User: My target is a DUF2147 domain-containing protein from Bacteroidota, and the binder is an 87-residue minibinder.

Target sequence: MKAVSILVLLLATFTLQAQDIFGKWKTIDDNTGKPRSVVEIYEKDGKAYGKILKLFREPGEDPDPICDECTDYRKNQRVIGMTIITDMVRDGDEWEDGEILDPENGKVYDCKLWVEDGKLKVRGYVAFFFRTQTWLPYTGE

Starting binder: MKKLNKKLTKEEIELLKKAYKIYEKYKKIPNFKKSPGLLYKAAEEIAELLLEEGYFYATTKEIIIEELKEGFLEAFEYIEKVLKELQ

This is the structural model for those sequences.
Amino acid sequence: MKAVSILVLLLATFTLQAQDIFGKWKTIDDNTGKPRSVVEIYEKDGKAYGKILKLFREPGEDPDPICDECTDYRKNQRVIGMTIITDMVRDGDEWEDGEILDPENGKVYDCKLWVEDGKLKVRGYVAFFFRTQTWLPYTGE
Amino acid sequence: MKKLNKKLTKEEIELLKKAYKIYEKYKKIPNFKKSPGLLYKAAEEIAELLLEEGYFYATTKEIIIEELKEGFLEAFEYIEKVLKELQ
């Protein structure tokens, strides 16, 4: 009985980590090491979505840019408030089959999301090529 | 080595053609497949292509090179096969 209880507790901790993509995440620019944005990931109708809440702008940059290179309903819409992660479907410990948009240039990638060590892994694909970003929990800074 | 699980778009096919053209240039060099320096240079040119085409914005070239190096030769043998079937 006690051994069964220990096993159940271990399984419960694994399932809790698989459910941790939701929340606010700080994205990092790999070239500068500085924060780039805050993205909120939320669930709607059984799928996951991600919305830009905030941009960290440098002096001289447009404080409220639009996606002028987008080719869909997001064309010429404000980047702050834009949904950039769409239609993610849960598959075990990962979310996949959705997309991520780069609003700087309108590029859309196939997307995979998972949590690893309390950090969000965001993998974008173009054909065979991919890049995995690591987004950090956002604590209001 | 990563395999494609999804049908390629026109944009993706054009990217693969450009990437393969770079690989083909290096493939013709004697002992390319056994030269870490030439493999690095090929991966570097392909990383530069990806960045020039606007992919993976806010990522350093060095990070992209590192991801390209894993299974590089096997990946491009597969890309060659894919491109042949599209002719």

What is the site like?

Reply: The target presents a hydrophobic stretch, V126, A127, F128, F129 and F130, along with Y109. Its polar side includes D30, N31, R36, E104, K107, D110 and R131. The binder meets it with four helices, its N-terminal loop and a central loop between helices 2 and 3. All structures and binding changes here are computed from modelled interfaces, not measured.

User: What does the first step, E11K with Y55F, do to the binder?

Reply: E11 in helix 1 forms a salt bridge with target K107, and Y55 in the central loop rests on target K107, Y109 and V126. The pair ranks lower, so the start remains the working design. F55 keeps V126 and gains a backbone hydrogen bond to Y109, but neither new residue holds K107, which may explain the drop.

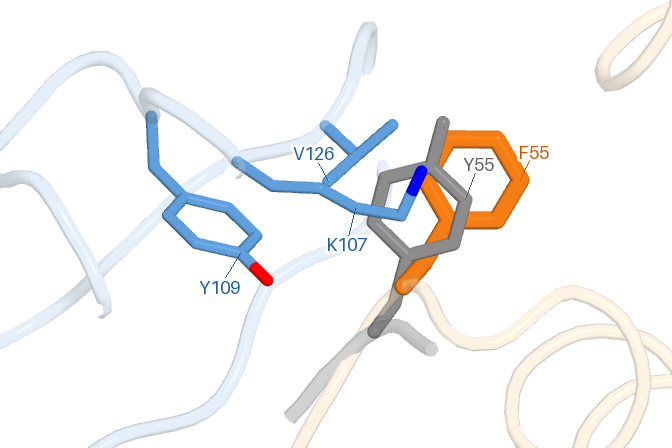
Y55F beside target K107, Y109 and V126, with the old side chain gray, the new one orange and target residues blue. The close-ups each come from a single predicted structure, whose polar contacts are dashed; the discussion ignores those that don't recur across predictions.

User: What about I63E and A75M?

Reply: I63 in helix 3 touches target D30 and R131, while A75 in helix 4 has no lasting contact. Predicted affinity is higher, and both edits enter the working design. E63 forms a salt bridge with R131, despite lying near the negative D30, and M75 reaches target F128 and F129. Either the charge pairing or the added hydrophobic cover could be responsible.

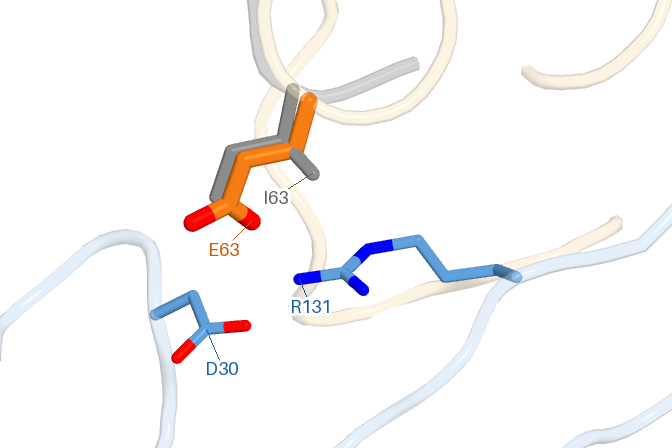
I63E with target D30 and R131.

User: And E53R with L68I?

Reply: The backbone of E53 in helix 2 hydrogen-bonds to target K107, and L68 in helix 3 lies against target F129. The calculation strongly disfavors this step, so it is dropped. No reliable pose emerges. Arginine might repel K107, or the branched isoleucine might fit poorly around F129.

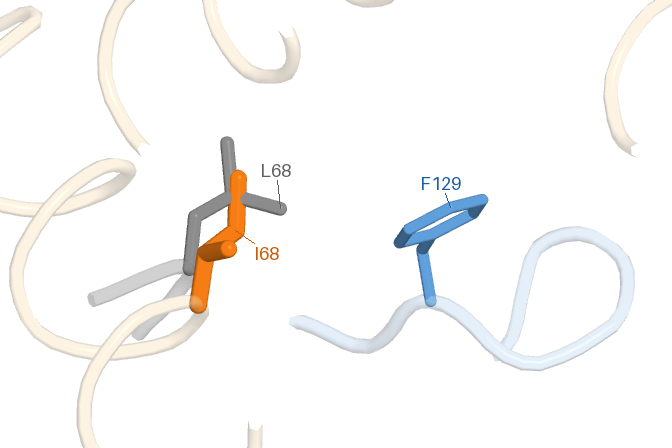
L68I next to target F129.

User: How do K2R and F56N fare?

Reply: K2 sits near the like-charged target K112. F56, in the central loop, nestles among target Y109, V126, F129, F130 and R131, with a backbone hydrogen bond to Y109. The variant ranks far lower and is discarded. Its placement is uncertain, but a small polar asparagine probably cannot replace the ring in that largely hydrophobic pocket.

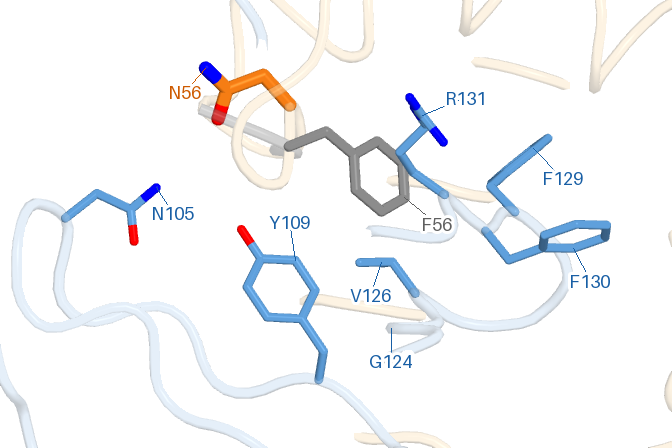
F56N among target Y109, V126, F129, F130 and R131.

User: What if F56I comes with I46E?

Reply: F56 occupies that same pocket, and I46 in helix 2 touches target F129. Predicted affinity is much lower, and neither edit stays. With no trustworthy pose, I can only infer a cost from losing the ring, burying a charge beside F129, or both.

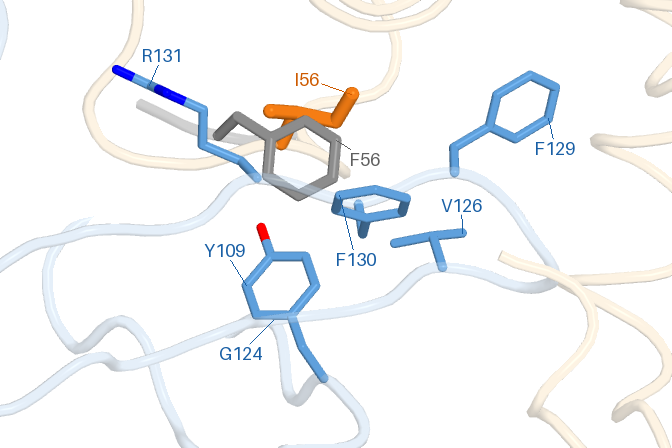
F56I with target Y109, V126, F129, F130 and R131.

User: What comes of E12D, Y57F and E63F?

Reply: E12 in helix 1 hydrogen-bonds to the backbone of target A127, near the negative target D110. Y57 in the central loop touches target E104, and E63 pairs with target R131. The ranking is about level, so the working design stands. D12 loses both the hydrogen bond and the repulsion, F57 shifts to target R36 and D102, and F63 touches R131 without a salt bridge. Gains and losses may cancel.

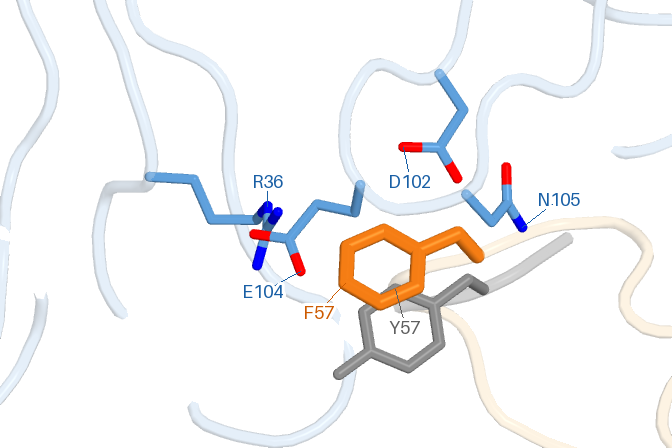
Y57F near target R36, D102 and E104.

User: And F56L with Y78K?

Reply: F56 fills its pocket, and Y78 in helix 4 leans on target F128. The predicted effect is strongly negative, and the pair is dropped. K78 still touches F128, but L56 retains only target F130, and nearby binder backbone bonds to target K107 and N105 vanish. This suggests the ring helps seat the whole central loop.

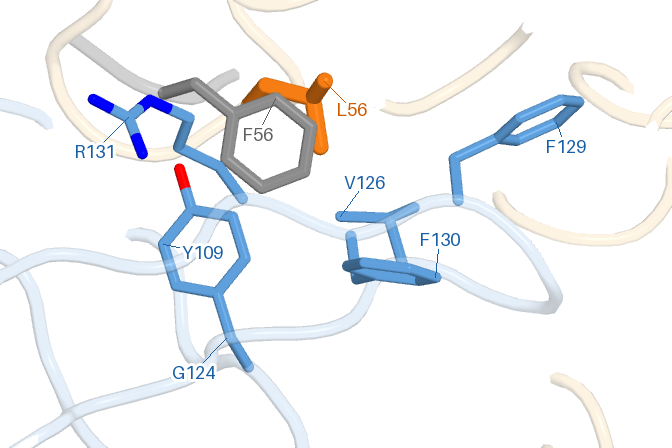
F56L amid target Y109, V126, F129, F130 and R131.

User: What do T59R and M75F do?

Reply: T59 in the central loop contacts target R131, and M75 covers target F128 and F129. Together the edits are expected to hurt badly and are not kept. The binder cannot be placed with confidence. Arginine beside R131 could be repelled, and a rigid ring may not fit where flexible methionine does.

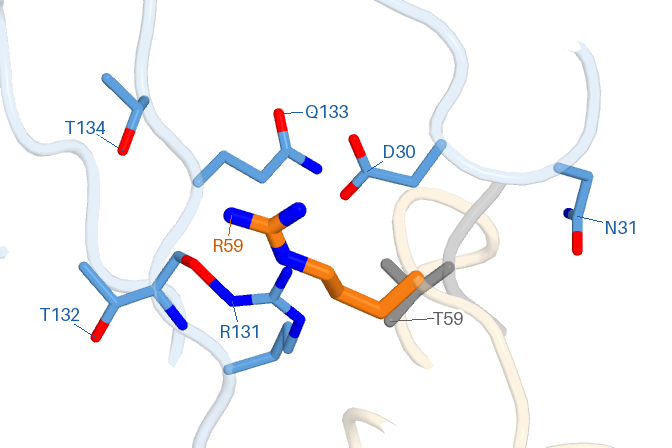
T59R laid onto the earlier design's pose, near target D30, N31 and R131.

User: How about M1V, T59S and E70K?

Reply: The loop residues M1 and E70 make no persistent contact, while T59 touches target R131. This step ranks higher and becomes the working design. S59 hydrogen-bonds to R131, and the backbones of S59 and Y57 bond to target N31. V1 reaches target F128, and K70 stays off the interface. The smaller serine may let the loop settle closer, though its contribution is not isolated.

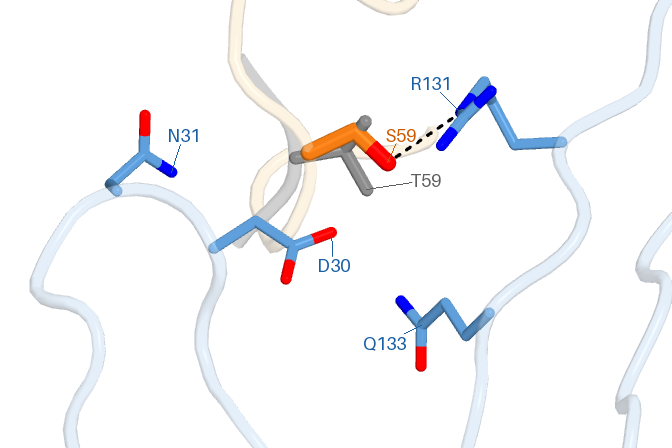
T59S beside target D30, N31, R131 and Q133.

User: What happens with K2L, L16V and E67Q?

Reply: K2 now has no stable partner. L16 in helix 1 spans target A127, F128 and F129, and E67 in helix 3 touches target F130 and forms a salt bridge with target R131. Predicted affinity is essentially unchanged, and the edits are not adopted. L2 grazes F128, V16 keeps only F128, and Q67 loses the salt bridge. The contacts do not explain why these losses cost so little.

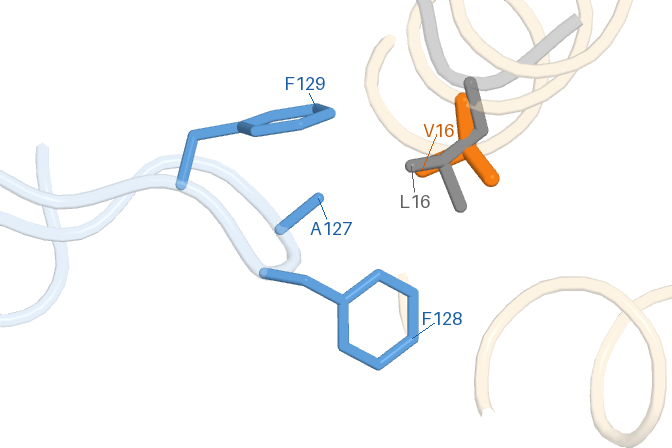
L16V with target A127, F128 and F129.

User: And K2F with L4K?

Reply: Both positions lie in the N-terminal loop, and neither currently holds the target steadily. The calculation favors the pair, which joins the working design. F2 lies against target F128 and F130, while K4 remains free. The added aromatic contact is the likelier cause, although replacing an unengaged leucine with lysine could also help.

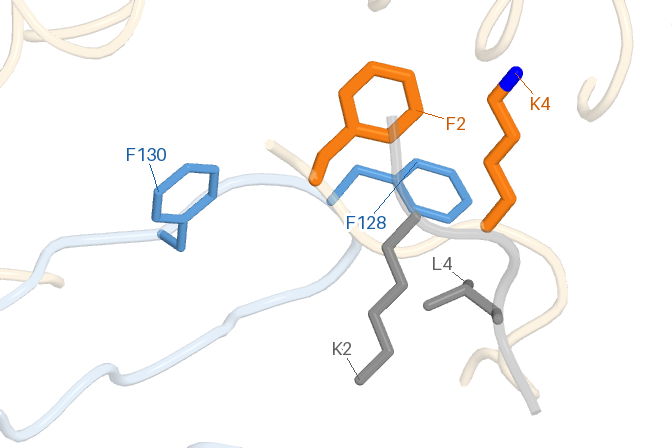
K2F and L4K with target F128 and F130, the old binder laid onto the new pose.

User: What of Y78W and I79L?

Reply: Both helix 4 residues contact target F128. Predicted affinity is lower, so they stay as they were. W78 still meets F128, but L79 loses it, as does binder V82, and binder F76 leaves target F129. The altered shapes seem to disturb how this helix fits.

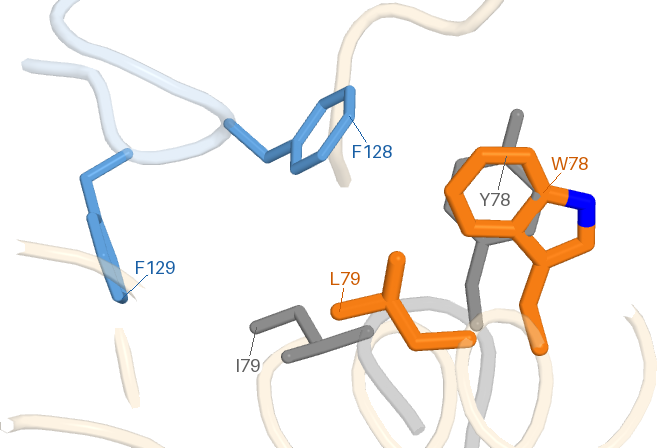
Y78W and I79L by target F128 and F129.

User: How does L15E with L50A turn out?

Reply: L15 in helix 1 touches target V126 and F129, and L50 in helix 2 also meets F129. The variant ranks far lower and is set aside. It has no dependable pose. Adding a charge and shortening a side chain plausibly spoil the hydrophobic enclosure around F129.

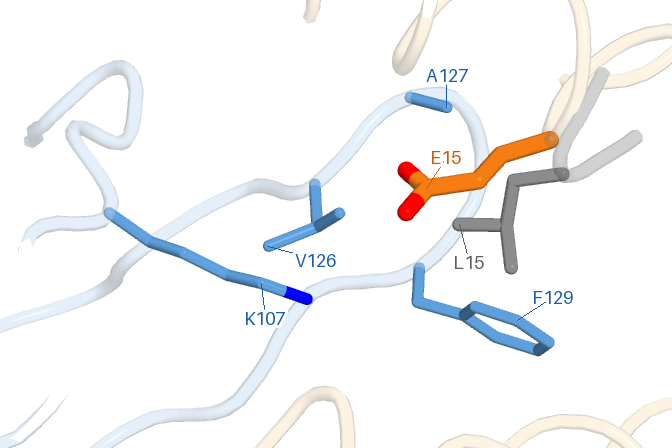
L15E near target K107, V126, A127 and F129.

User: What about A58V, E63D and I79L?

Reply: A58 in the central loop shares a backbone hydrogen bond with target D30. E63 now touches only D30, and I79 rests on target F128. The predicted effect is large and negative, so none is kept. V58 keeps its bond and adds target D29 and N31. D63 gains a salt bridge to target R131 while binder E67 loses its own, and L79 again lets go of F128. Those losses may outweigh the gains.

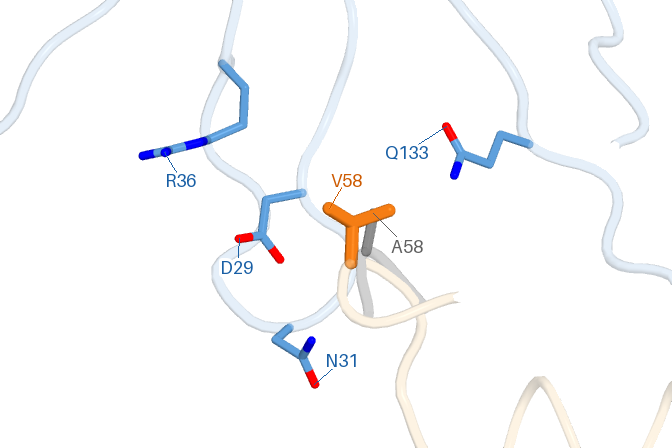
A58V among target D29, N31, R36 and Q133.

User: And L8K with F56R?

Reply: L8 in the N-terminal loop lies on target A127 and F128, and F56 sits in its pocket by target Y109. This pair is heavily disfavored by the calculation and dropped. The model settles on no convincing arrangement, perhaps because both edits put charges against hydrophobic surface.

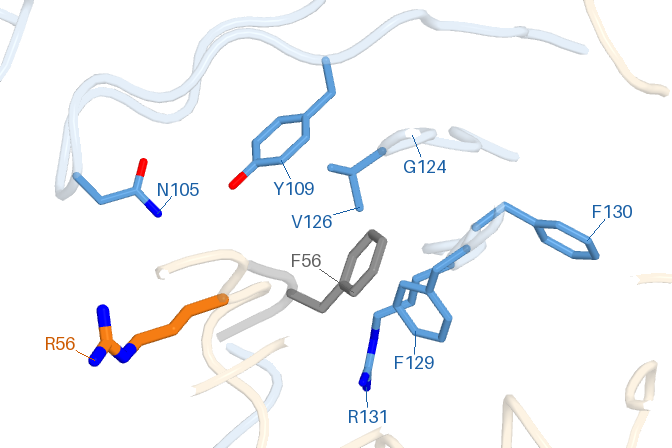
F56R beside target Y109, V126, F129, F130 and R131.

User: What follows from S59W and I79Y?

Reply: S59 hydrogen-bonds to target N31 and R131, and I79 contacts target F128. Predicted affinity is far lower, leaving the working design as it is. W59 bonds to target D30 instead, the backbone bonds of binder Y57 and A58 disappear, and Y79 has no steady contact. Tryptophan probably crowds the loop, and tyrosine may fit poorly at 79.

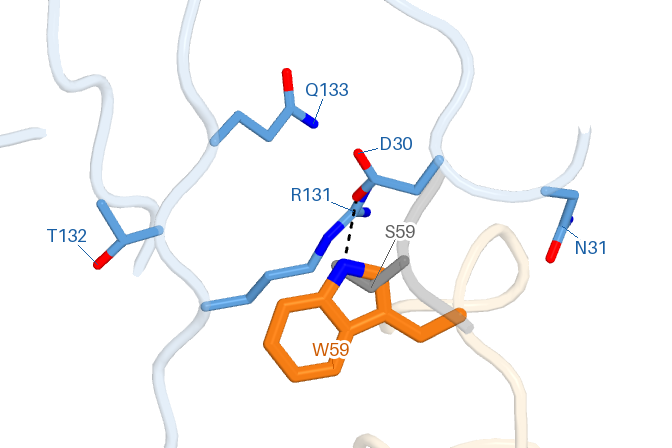
S59W with target D30, N31 and R131.

User: How do L16F, A19R and S59D do?

Reply: L16 covers target A127 through F129, A19 in helix 1 touches F129, and S59 bonds to target N31 and R131. The trio is expected to hurt greatly and is discarded. No reliable structure results. Bulk and charge could block the space for F129, while aspartate could repel target D30.

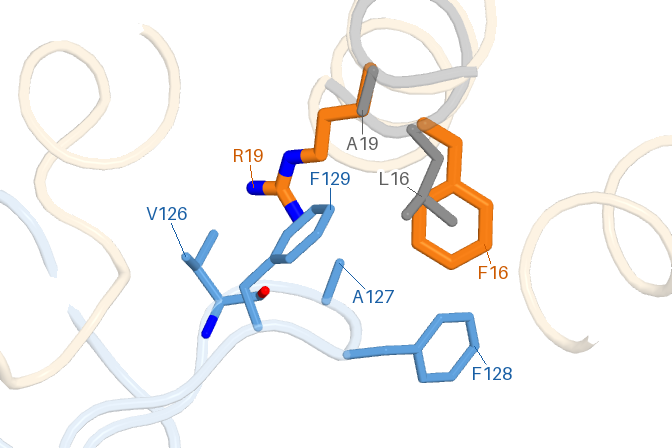
L16F and A19R laid onto the earlier design's pose, with target V126, A127, F128 and F129.

User: What about V1I with Y57F?

Reply: V1 only brushes target R123, Y125 and F130. Y57 now hydrogen-bonds to target R36 and E104, and through its backbone to target N31. The step ranks much lower and is not carried forward. I1 makes no lasting contact. F57 loses those bonds and lies against target D102, Y109 and Q133, and binder S59 loses its bond to N31. Y57F was part of a neutral step earlier, when the tyrosine lacked these bonds, so its hydroxyl probably matters once it has partners.

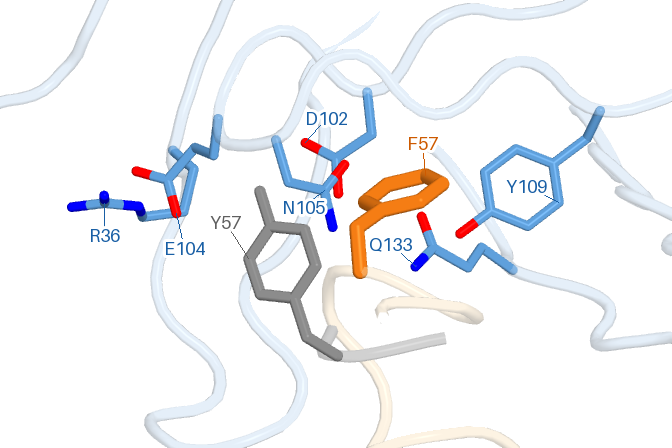
Y57F among target R36, D102, E104, Y109 and Q133.

User: And E53D with E63P?

Reply: E53 bonds through its backbone to target K107, and E63 lies against target D30. The calculation strongly disfavors the pair, so it is dropped. D53 scarcely reaches K107, P63 touches target R131, and binder Y57 and S59 lose their bonds to target N31. Proline may distort helix 3 and the loop before it, though the shorter aspartate could contribute.

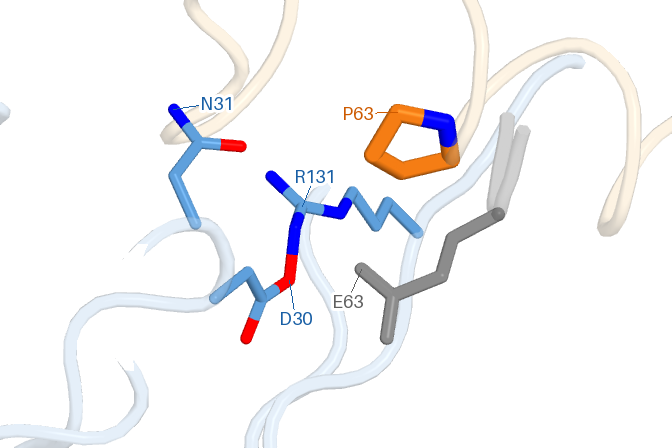
E63P near target D30, N31 and R131.

User: Which design is best overall?

Reply: The working design, carrying M1V, K2F, L4K, T59S, I63E, E70K and A75M, ranks far higher than the start and has a confidently predicted interface.

Its sequence is: VFKKNKKLTKEEIELLKKAYKIYEKYKKIPNFKKSPGLLYKAAEEIAELLLEEGYFYASTKEEIIEELKKGFLEMFEYIEKVLKELQ

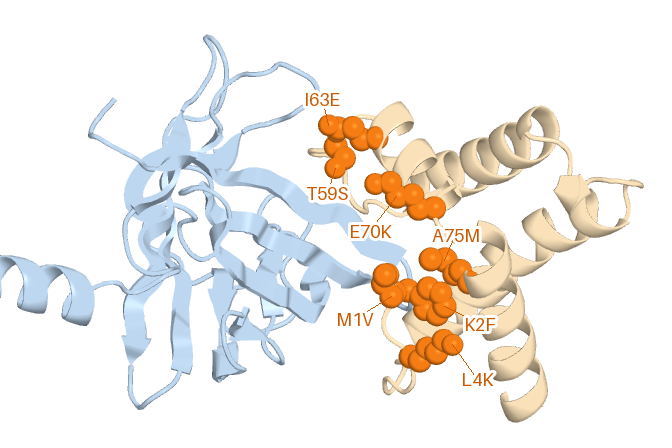
The final complex, with the target pale blue, the binder pale orange and side chains that differ from the start as orange spheres.

User: So what does this target want from a binder?

Reply: The predictions favor a hydrophobic enclosure for target F129, built from binder L15, L16, A19, I46, L50, L68, M75 and F76. They also favor cover for target F128 from binder F2, L8, Y78, I79 and V82. Shape appears to count, since neither leucine nor tyrosine keeps the contact that isoleucine makes at 79.

In the central loop, they favor phenylalanine at 56 for the pocket by target Y109, tyrosine at 57 to hydrogen-bond with target R36 and E104, and a small hydroxyl side chain at 59 beside target R131. That loop's backbone bonds to target D30, N31, N105 and Y109 look worth preserving. Binder E67 offers R131 an acidic partner, though a variant without that salt bridge ranks about the same.

The predictions argue against charges in the hydrophobic enclosure, replacing the ring at 56, bulky or charged residues at 59, and proline at 63. Every step combines edits, so each of these preferences remains an inference.